Nanobody design against a bacterial DUF4143 domain-containing protein

The target was a bacterial DUF4143 domain-containing protein. Its site combined a hydrophobic patch with a polar loop and nearby basic side chains.

Target sequence: MAESADISQPTAKEWLRILQGLGIIYLLQPFSNNELKRLTKTPKLYFCDTGLCAHLSRWLTHETLMNGAASGHYFENYVVIELLKNYAYARSRANLTYYRDANAKEIDIIVEENNRIHPLEVKKSANPDRREVKKYAFLDKISIERGGGGIICMCEEVVPIDAQDCFIPCNLI

Starting nanobody: EVQLVESGGGLVQAGESLRLSCAASGSTFIILEMGWYRQPPGKQREGVAAINVLDGPDYAESVKGRFAISKANAKNTVYLQMNSLRPEDTAVYYCKVYANNRDYWGQGTQVTVSS

In silico complex, binder last:
Amino acid sequence: MAESADISQPTAKEWLRILQGLGIIYLLQPFSNNELKRLTKTPKLYFCDTGLCAHLSRWLTHETLMNGAASGHYFENYVVIELLKNYAYARSRANLTYYRDANAKEIDIIVEENNRIHPLEVKKSANPDRREVKKYAFLDKISIERGGGGIICMCEEVVPIDAQDCFIPCNLI
Amino acid sequence: EVQLVESGGGLVQAGESLRLSCAASGSTFIILEMGWYRQPPGKQREGVAAINVLDGPDYAESVKGRFAISKANAKNTVYLQMNSLRPEDTAVYYCKVYANNRDYWGQGTQVTVSS
């Protein structure tokens, strides 16, 4: 056996492939549309089990995982994974992506279903700012029909914001 | 959090080259993208080049064939080789790193190309 061979560490791409194959992470793909220029191609990374994410804390600082900004990231992670589970259980053909452009404008989740798009923000708050939905207006620039959307949050029941958008309790998703 | 240290800017004549570097440090599970943006005088910041973990390099049309982005994975360092520089490449160049589902930005380095 030739034991003098160099042993290289797996690339980040290879590690992501392994972790996805093991069901440890999910890569949320960016929204793609030929009518919008300079969209990101980089996926968002979520952990399929939030408790496992905390267990693997040696990969992230405690402050990143447990502090104020990190707690919002944990909530977003929970919401994204729950949505994916719900669509998988329903055997839906809906496609989940996120929006981000070269100017760092971002929409947390876009659900593409039945030739409609449904923009969703995620906020760890019982009373998020309803003005957050105003950024969805840029989606009127594309020809795909805009469906209902809103803000997934810690409210107790669905509350309309306007004709298209609602506050949506995270426990109903 | 992620900290970024940029270097390599300066004043050069048209047709010359510069190499920018940006070293990322701090806590993160994985860096998913590293790239360069620039802000020309009096204009909005625009993307120049990026490399992400899944795909090869991507470039703005105005720099294709002249600029090359590369990454030293062991050092979490991204480089921008800028060849055949033109006066319109004059800008503050910013390193950007995408990690922890967030953007982290450097403080910027000035590149000035005289005609």

All structures and binding outcomes were computational estimates, and none was measured. Numbering is sequential along each chain, not by an antibody scheme. The starting nanobody served as the initial baseline.

1. M34Y changed a CDR1 methionine with no persistent target contact. Relative to the baseline, it was predicted to disfavor complex formation. No reliable pose emerged, and the contacts did not explain why.

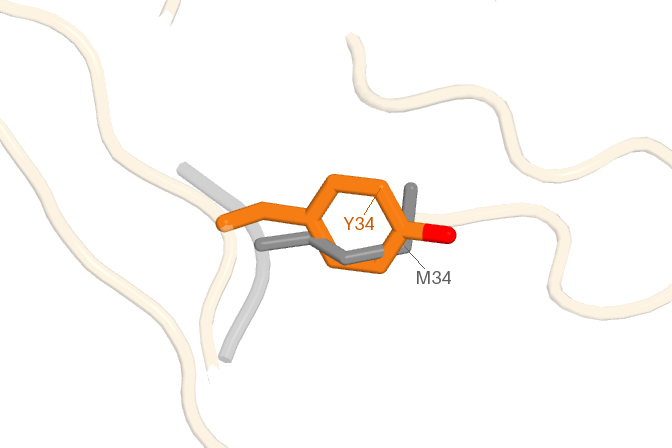
M34Y, with no target residue near enough to draw; close-ups show old side chains in gray, new ones in orange and target residues in blue. The close-ups each come from a single predicted structure, whose polar contacts are dashed; only those that persist from model to model count as bonds in the text.

2. L54R+D58Y+K96H+Y98S altered CDR2 and CDR3. Leu54 had touched target Lys13 and Pro43, Asp58 had paired with target Lys41, Lys96 lay near target Arg100, and Tyr98 rested on target Thr42. Predicted affinity fell sharply, leaving no dependable pose. Adding positive charge near target Lys13 while removing a salt bridge may have contributed.

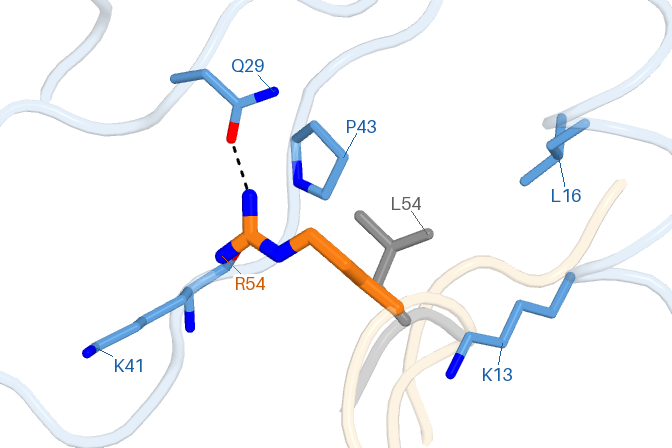
L54R with target Lys13, Leu16 and Pro43.

3. T28I+N100T+N101R+R102W spanned CDR1 and CDR3. Thr28 and Asn100 had grazed target Leu60, Asn101 had hydrogen-bonded to the target's Leu45 backbone, and Arg102 was free. With these edits, the binder roughly matched the baseline in predicted binding. Arg101 formed a salt bridge with target Glu76, and Trp102 engaged target His73. The pose shifted, however, and CDR1 lost target Ala12, Leu16 and Leu19, perhaps cancelling the gains.

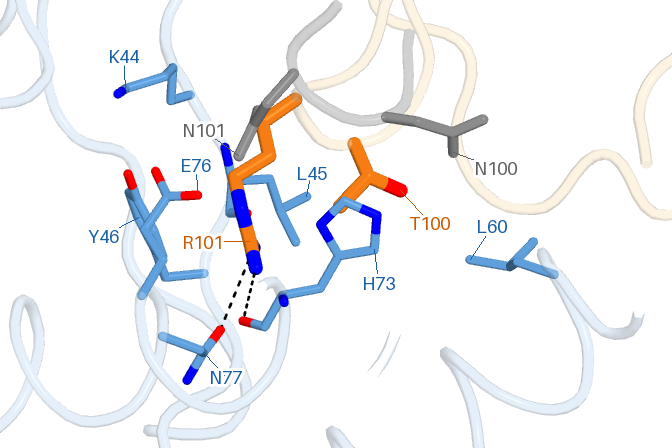
N101R+N100T with target Leu45, His73, Glu76 and Asn77.

4. N52Q lengthened a CDR2 side chain that lay against target Thr42. It brought a decline in modelled binding. Gln52 only brushed the loop, and in the shifted pose Ile30 lost target Ala12. The extra methylene probably fitted poorly here.

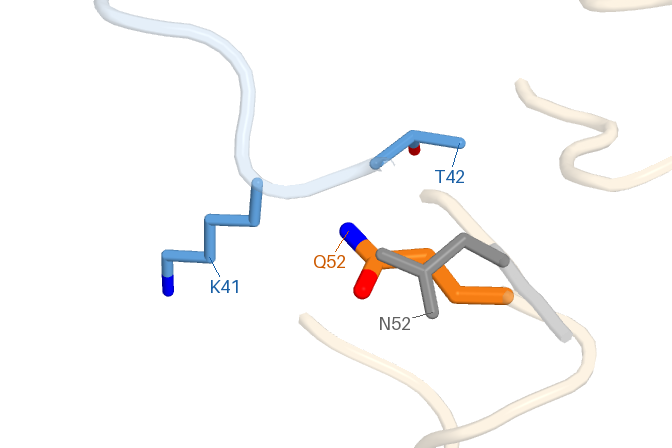
N52Q with target Lys41 and Thr42.

5. F29I+I30F+E33T+D58Y replaced Phe29 and Ile30, which covered the target's hydrophobic patch around Leu16 and Leu19, along with Glu33 and Asp58, which bonded to target Thr42 and Lys41. Predicted binding afterward was far weaker, and no pose could be trusted. Disturbing hydrophobic and polar anchors together was a plausible cause.

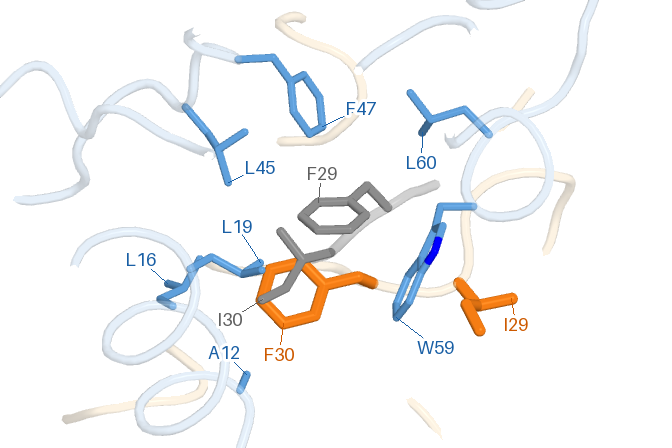
I30F+F29I laid onto the baseline pose, with target Leu16, Leu19, Leu45 and Phe47.

6. Y98F removed the hydroxyl from a CDR3 ring resting on target Thr42. Relative to the baseline, it was predicted to favor complex formation, and it was carried forward. Phe98 kept that contact and also met target Arg100. The ring may have settled more easily without a hydroxyl to desolvate.

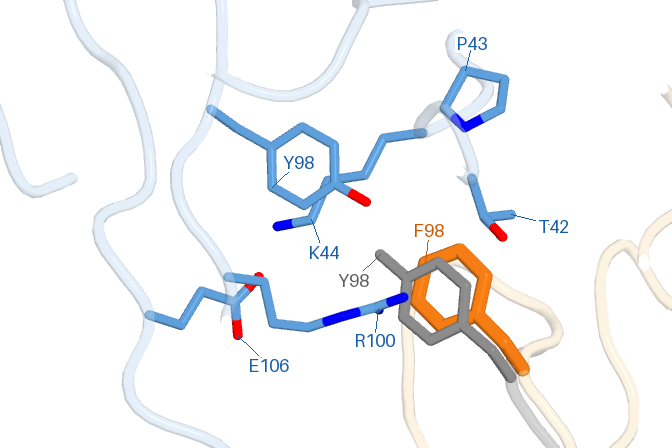
Y98F with target Thr42, Lys44 and Arg100.

7. L54F+P57E+A99L+N100F involved Leu54, beside target Lys13 and Pro43, the non-contacting Pro57 and Ala99, and Asn100, which skimmed target His73. Computed affinity improved, making this the baseline. Phe54 added target Leu16, while Phe100 reached target Phe47, Leu60 and Thr61. The pose shifted, pairing Asp55 with target Lys13 and Asp58 with target Arg38. Greater hydrophobic burial probably helped, although no edit was isolated.

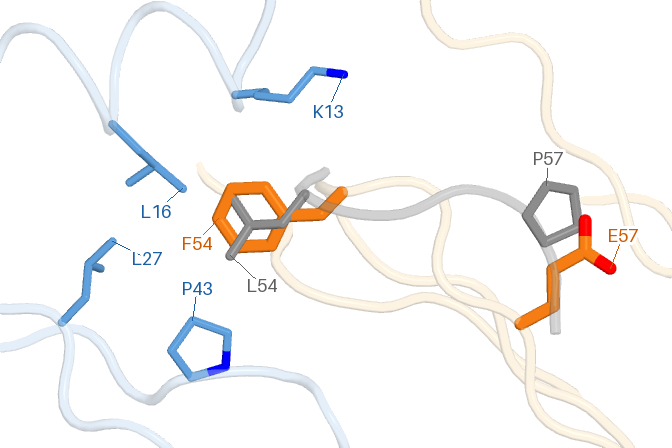
L54F+P57E with target Lys13, Leu16, Leu27 and Pro43.

8. N101G removed a CDR3 side chain that touched target Lys44 and hydrogen-bonded to the target's Leu45 backbone. With it, the binder was predicted to underperform the baseline. Gly101 only grazed target His73. Phe100 gained target Leu45, apparently too little compensation in this loop context.

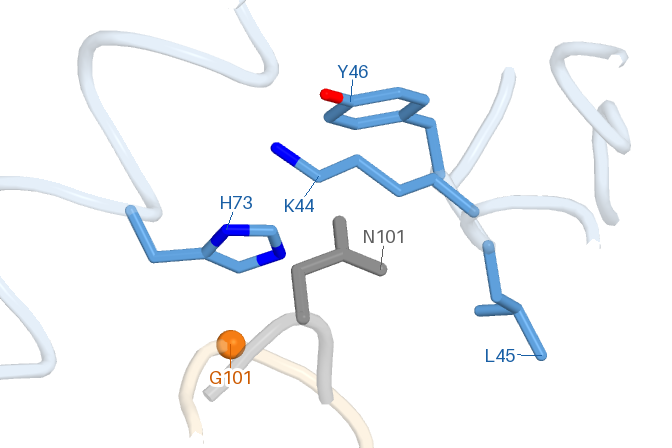
N101G with target Lys44, Leu45 and His73.

9. S27W+N52Q+V53W+F98N changed Ser27, bonded to the target's Leu60 backbone, Val53, against target Ala12, Lys13 and Leu16, and Asn52 and Phe98, both on target Thr42. The result was a steep decline in predicted binding, without a credible pose. The set repeated the unfavorable N52Q, and crowding by the tryptophans or loss of the Phe98 ring may have compounded it.

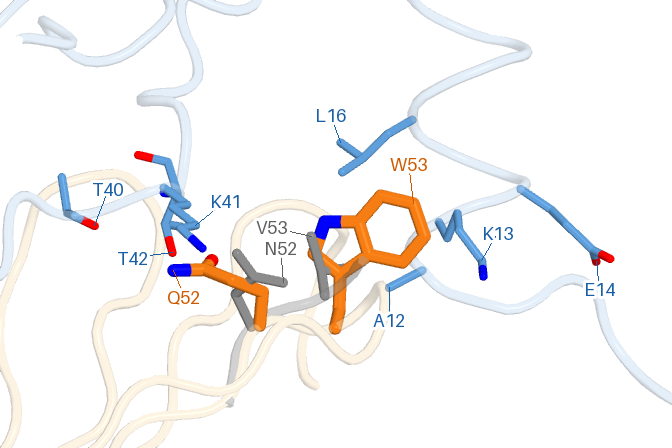
V53W+N52Q laid onto the baseline pose, with target Ala12, Lys13, Leu16 and Thr42.

10. E33Q+N52E+F100L+N101G altered Glu33 and Asn52, both hydrogen-bonded to target Thr42, plus Phe100 and Asn101, which contacted target Phe47 and Leu45, respectively. Modelled binding afterward was much weaker. The pose was uncertain, possibly because the Thr42 contacts and the CDR3 anchor were disturbed at once.

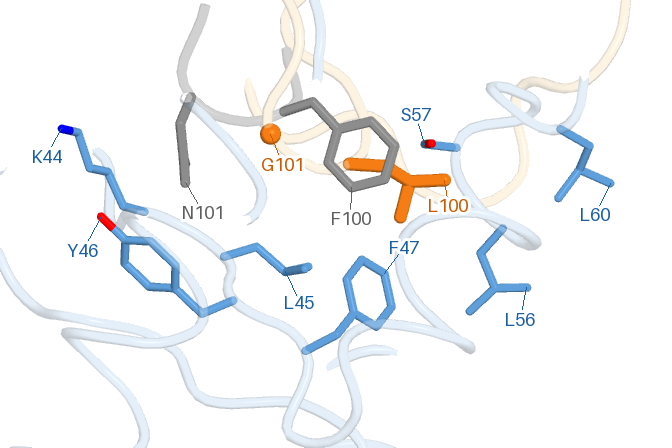
F100L+N101G with target Leu45, Phe47 and Leu60.

11. S27M+N52S+D58Q+Y59W replaced Ser27 and Asn52, bonded to target Leu60 and Thr42, respectively, and Asp58 and Tyr59, which both held target Arg38. Relative to the baseline, predicted complex formation was about unchanged. Ser52 preserved the Thr42 hydrogen bond. The Arg38 contacts vanished as the pose shifted, but Gln58 and Glu33 picked up target Thr40, which may have compensated.

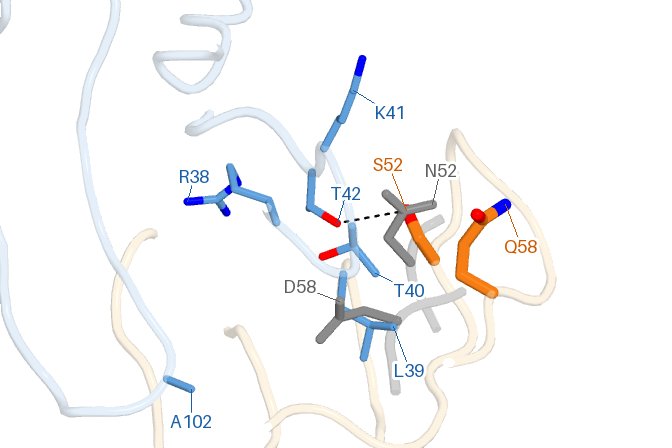
N52S+D58Q with target Arg38, Thr40 and Thr42.

12. N52V+D58W+Y59M+R102Q changed Asn52 at target Thr42, Asp58 and Tyr59 at target Arg38, and Arg102, now against target His73. Predicted affinity weakened greatly. Val52 touched Thr42 but could not hydrogen-bond through its side chain, Trp58 and Met59 found no steady partner, and Phe100 lost target Phe47. Unlike in design 11, little seemed to replace the lost polar contacts.

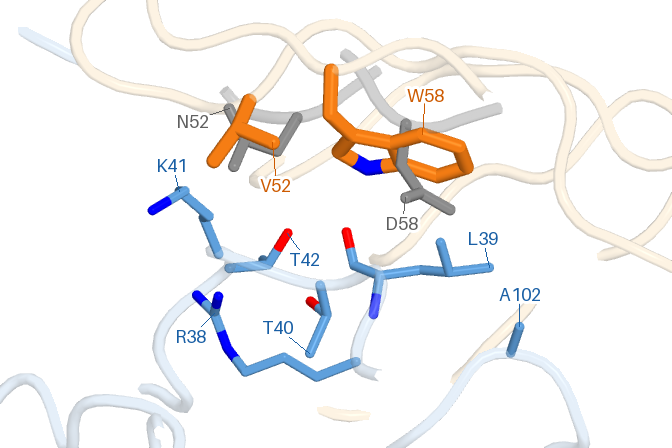
N52V+D58W with target Arg38, Lys41 and Thr42.

13. S27R+V53F+F100L+R102Y covered Ser27 at target Leu60, Val53 at target Ala12, Lys13 and Leu16, Phe100 at target Phe47, and Arg102 at target His73. With these edits, the binder fell short of the baseline in predicted binding. Phe53 and Tyr102 kept the same partners, whereas Arg27 and Leu100 made only glancing contacts. Losing the Phe100 ring was a plausible cause, though untested alone.

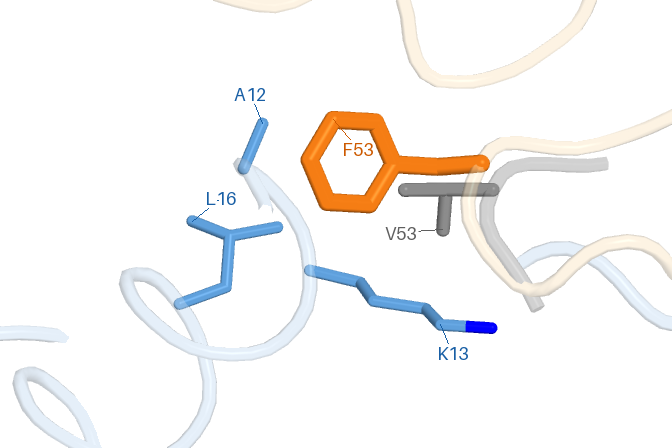
V53F with target Ala12, Lys13 and Leu16.

14. S27A removed the CDR1 hydroxyl that bonded to the target's Leu60 backbone. It produced essentially no shift in computed binding, and the baseline stayed. Ala27 made no lasting contact, while Leu32 gained target Leu45 and Glu57 a backbone bond to target Lys41. The serine's bond appeared dispensable.

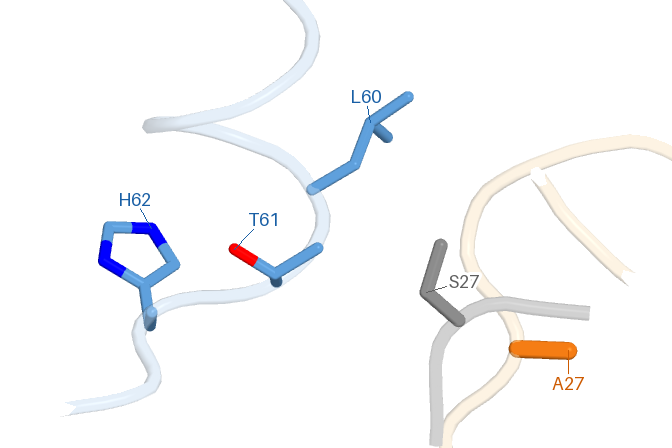
S27A with target Leu60, Thr61 and His62.

15. F54Y+G56S+N101G+R102G changed Phe54 at target Lys13, Leu16 and Pro43, the non-contacting Gly56, Asn101 at target Lys44 and Leu45, and Arg102 at target His73. Predicted binding afterward was stronger, and this became the baseline. Tyr54 kept Lys13 and Pro43, and Leu32 took over Leu16. Gly101 made a backbone hydrogen bond to His73, and framework Tyr37 reached target Asn103 and Ala104. Since N101G alone had been unfavorable, context mattered; adjacent glycines may have let CDR3 settle differently.

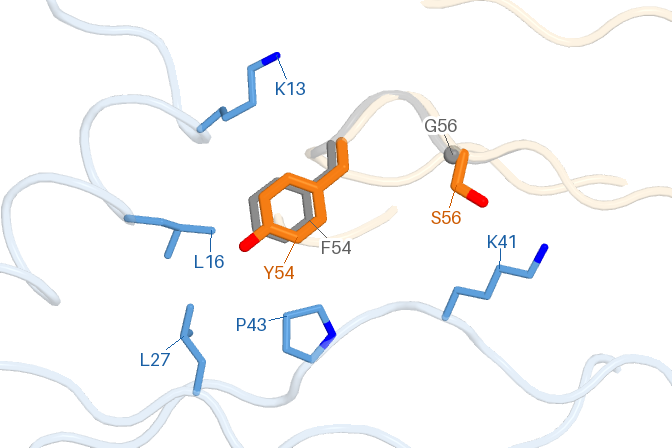
F54Y+G56S with target Lys13, Leu16, Lys41 and Pro43.

16. L32F enlarged a CDR1 side chain lying against target Leu16 and Leu45. Relative to the baseline, it was predicted to disfavor the complex. Phe32 had the same partners, so the contacts offered no explanation, though the ring may have been too bulky.

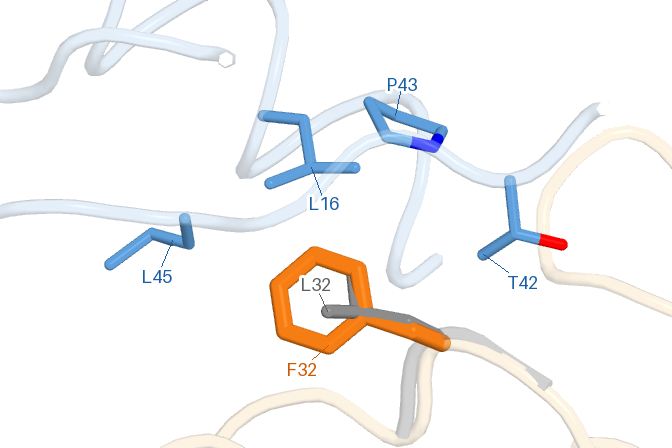
L32F with target Leu16, Pro43 and Leu45.

17. Y54E+D55H+D58P+Y59D rewrote CDR2, where Tyr54 touched target Lys13 and Pro43, Asp55 was free, and Asp58 and Tyr59 held target Arg38. Modelled affinity dropped steeply, with no convincing pose. Losing the ring and salt bridge, while proline constrained the backbone, could account for this.

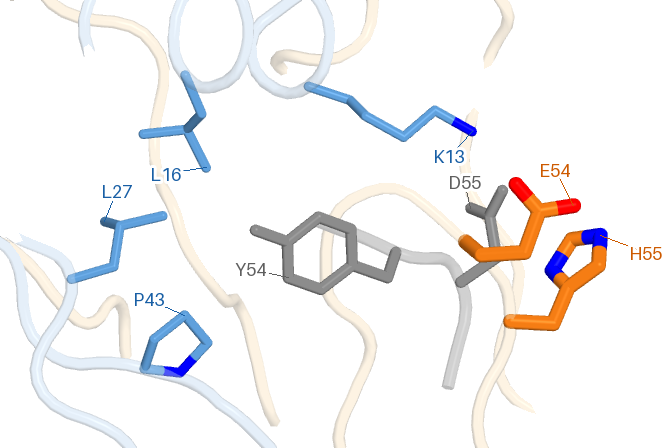
Y54E+D55H laid onto the baseline pose, with target Lys13, Leu16 and Pro43.

Design 15 was the best overall, with a confidently modelled interface and far better predicted binding than the start. It carried L54Y+G56S+P57E+Y98F+A99L+N100F+N101G+R102G.

Final nanobody: EVQLVESGGGLVQAGESLRLSCAASGSTFIILEMGWYRQPPGKQREGVAAINVYDSEDYAESVKGRFAISKANAKNTVYLQMNSLRPEDTAVYYCKVFLFGGDYWGQGTQVTVSS

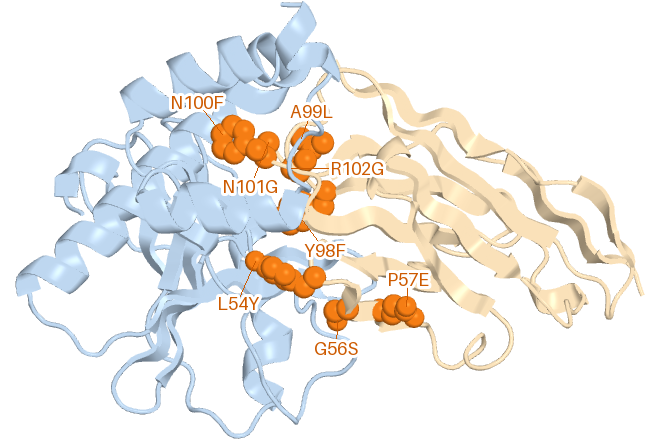
The final complex, with the target pale blue, the binder pale orange and side chains differing from the start as orange spheres.

The predictions favored hydrophobic coverage of target Trp15, Leu16, Leu19, Leu45 and Leu60, supplied by binder Phe29, Ile30 and Leu32, with Val53 alongside. They favored aromatic rings at binder position 54, against target Lys13 and Pro43, and position 100, among target Leu45, Phe47, Cys53, His73 and Tyr74. At binder position 98, phenylalanine was preferred to tyrosine.

Target Thr42 was best served by hydrogen bonds from binder Glu33 and a short polar residue at 52. Binder Asp58 and Asp103 paired with target Arg38 and Arg100, respectively, though the former pairing appeared replaceable. Binder position 27 tolerated alanine. The predictions argued against tyrosine at binder position 34, glutamine at 52, phenylalanine at 32, glycine at 101 without accompanying edits, and removing several anchors at once.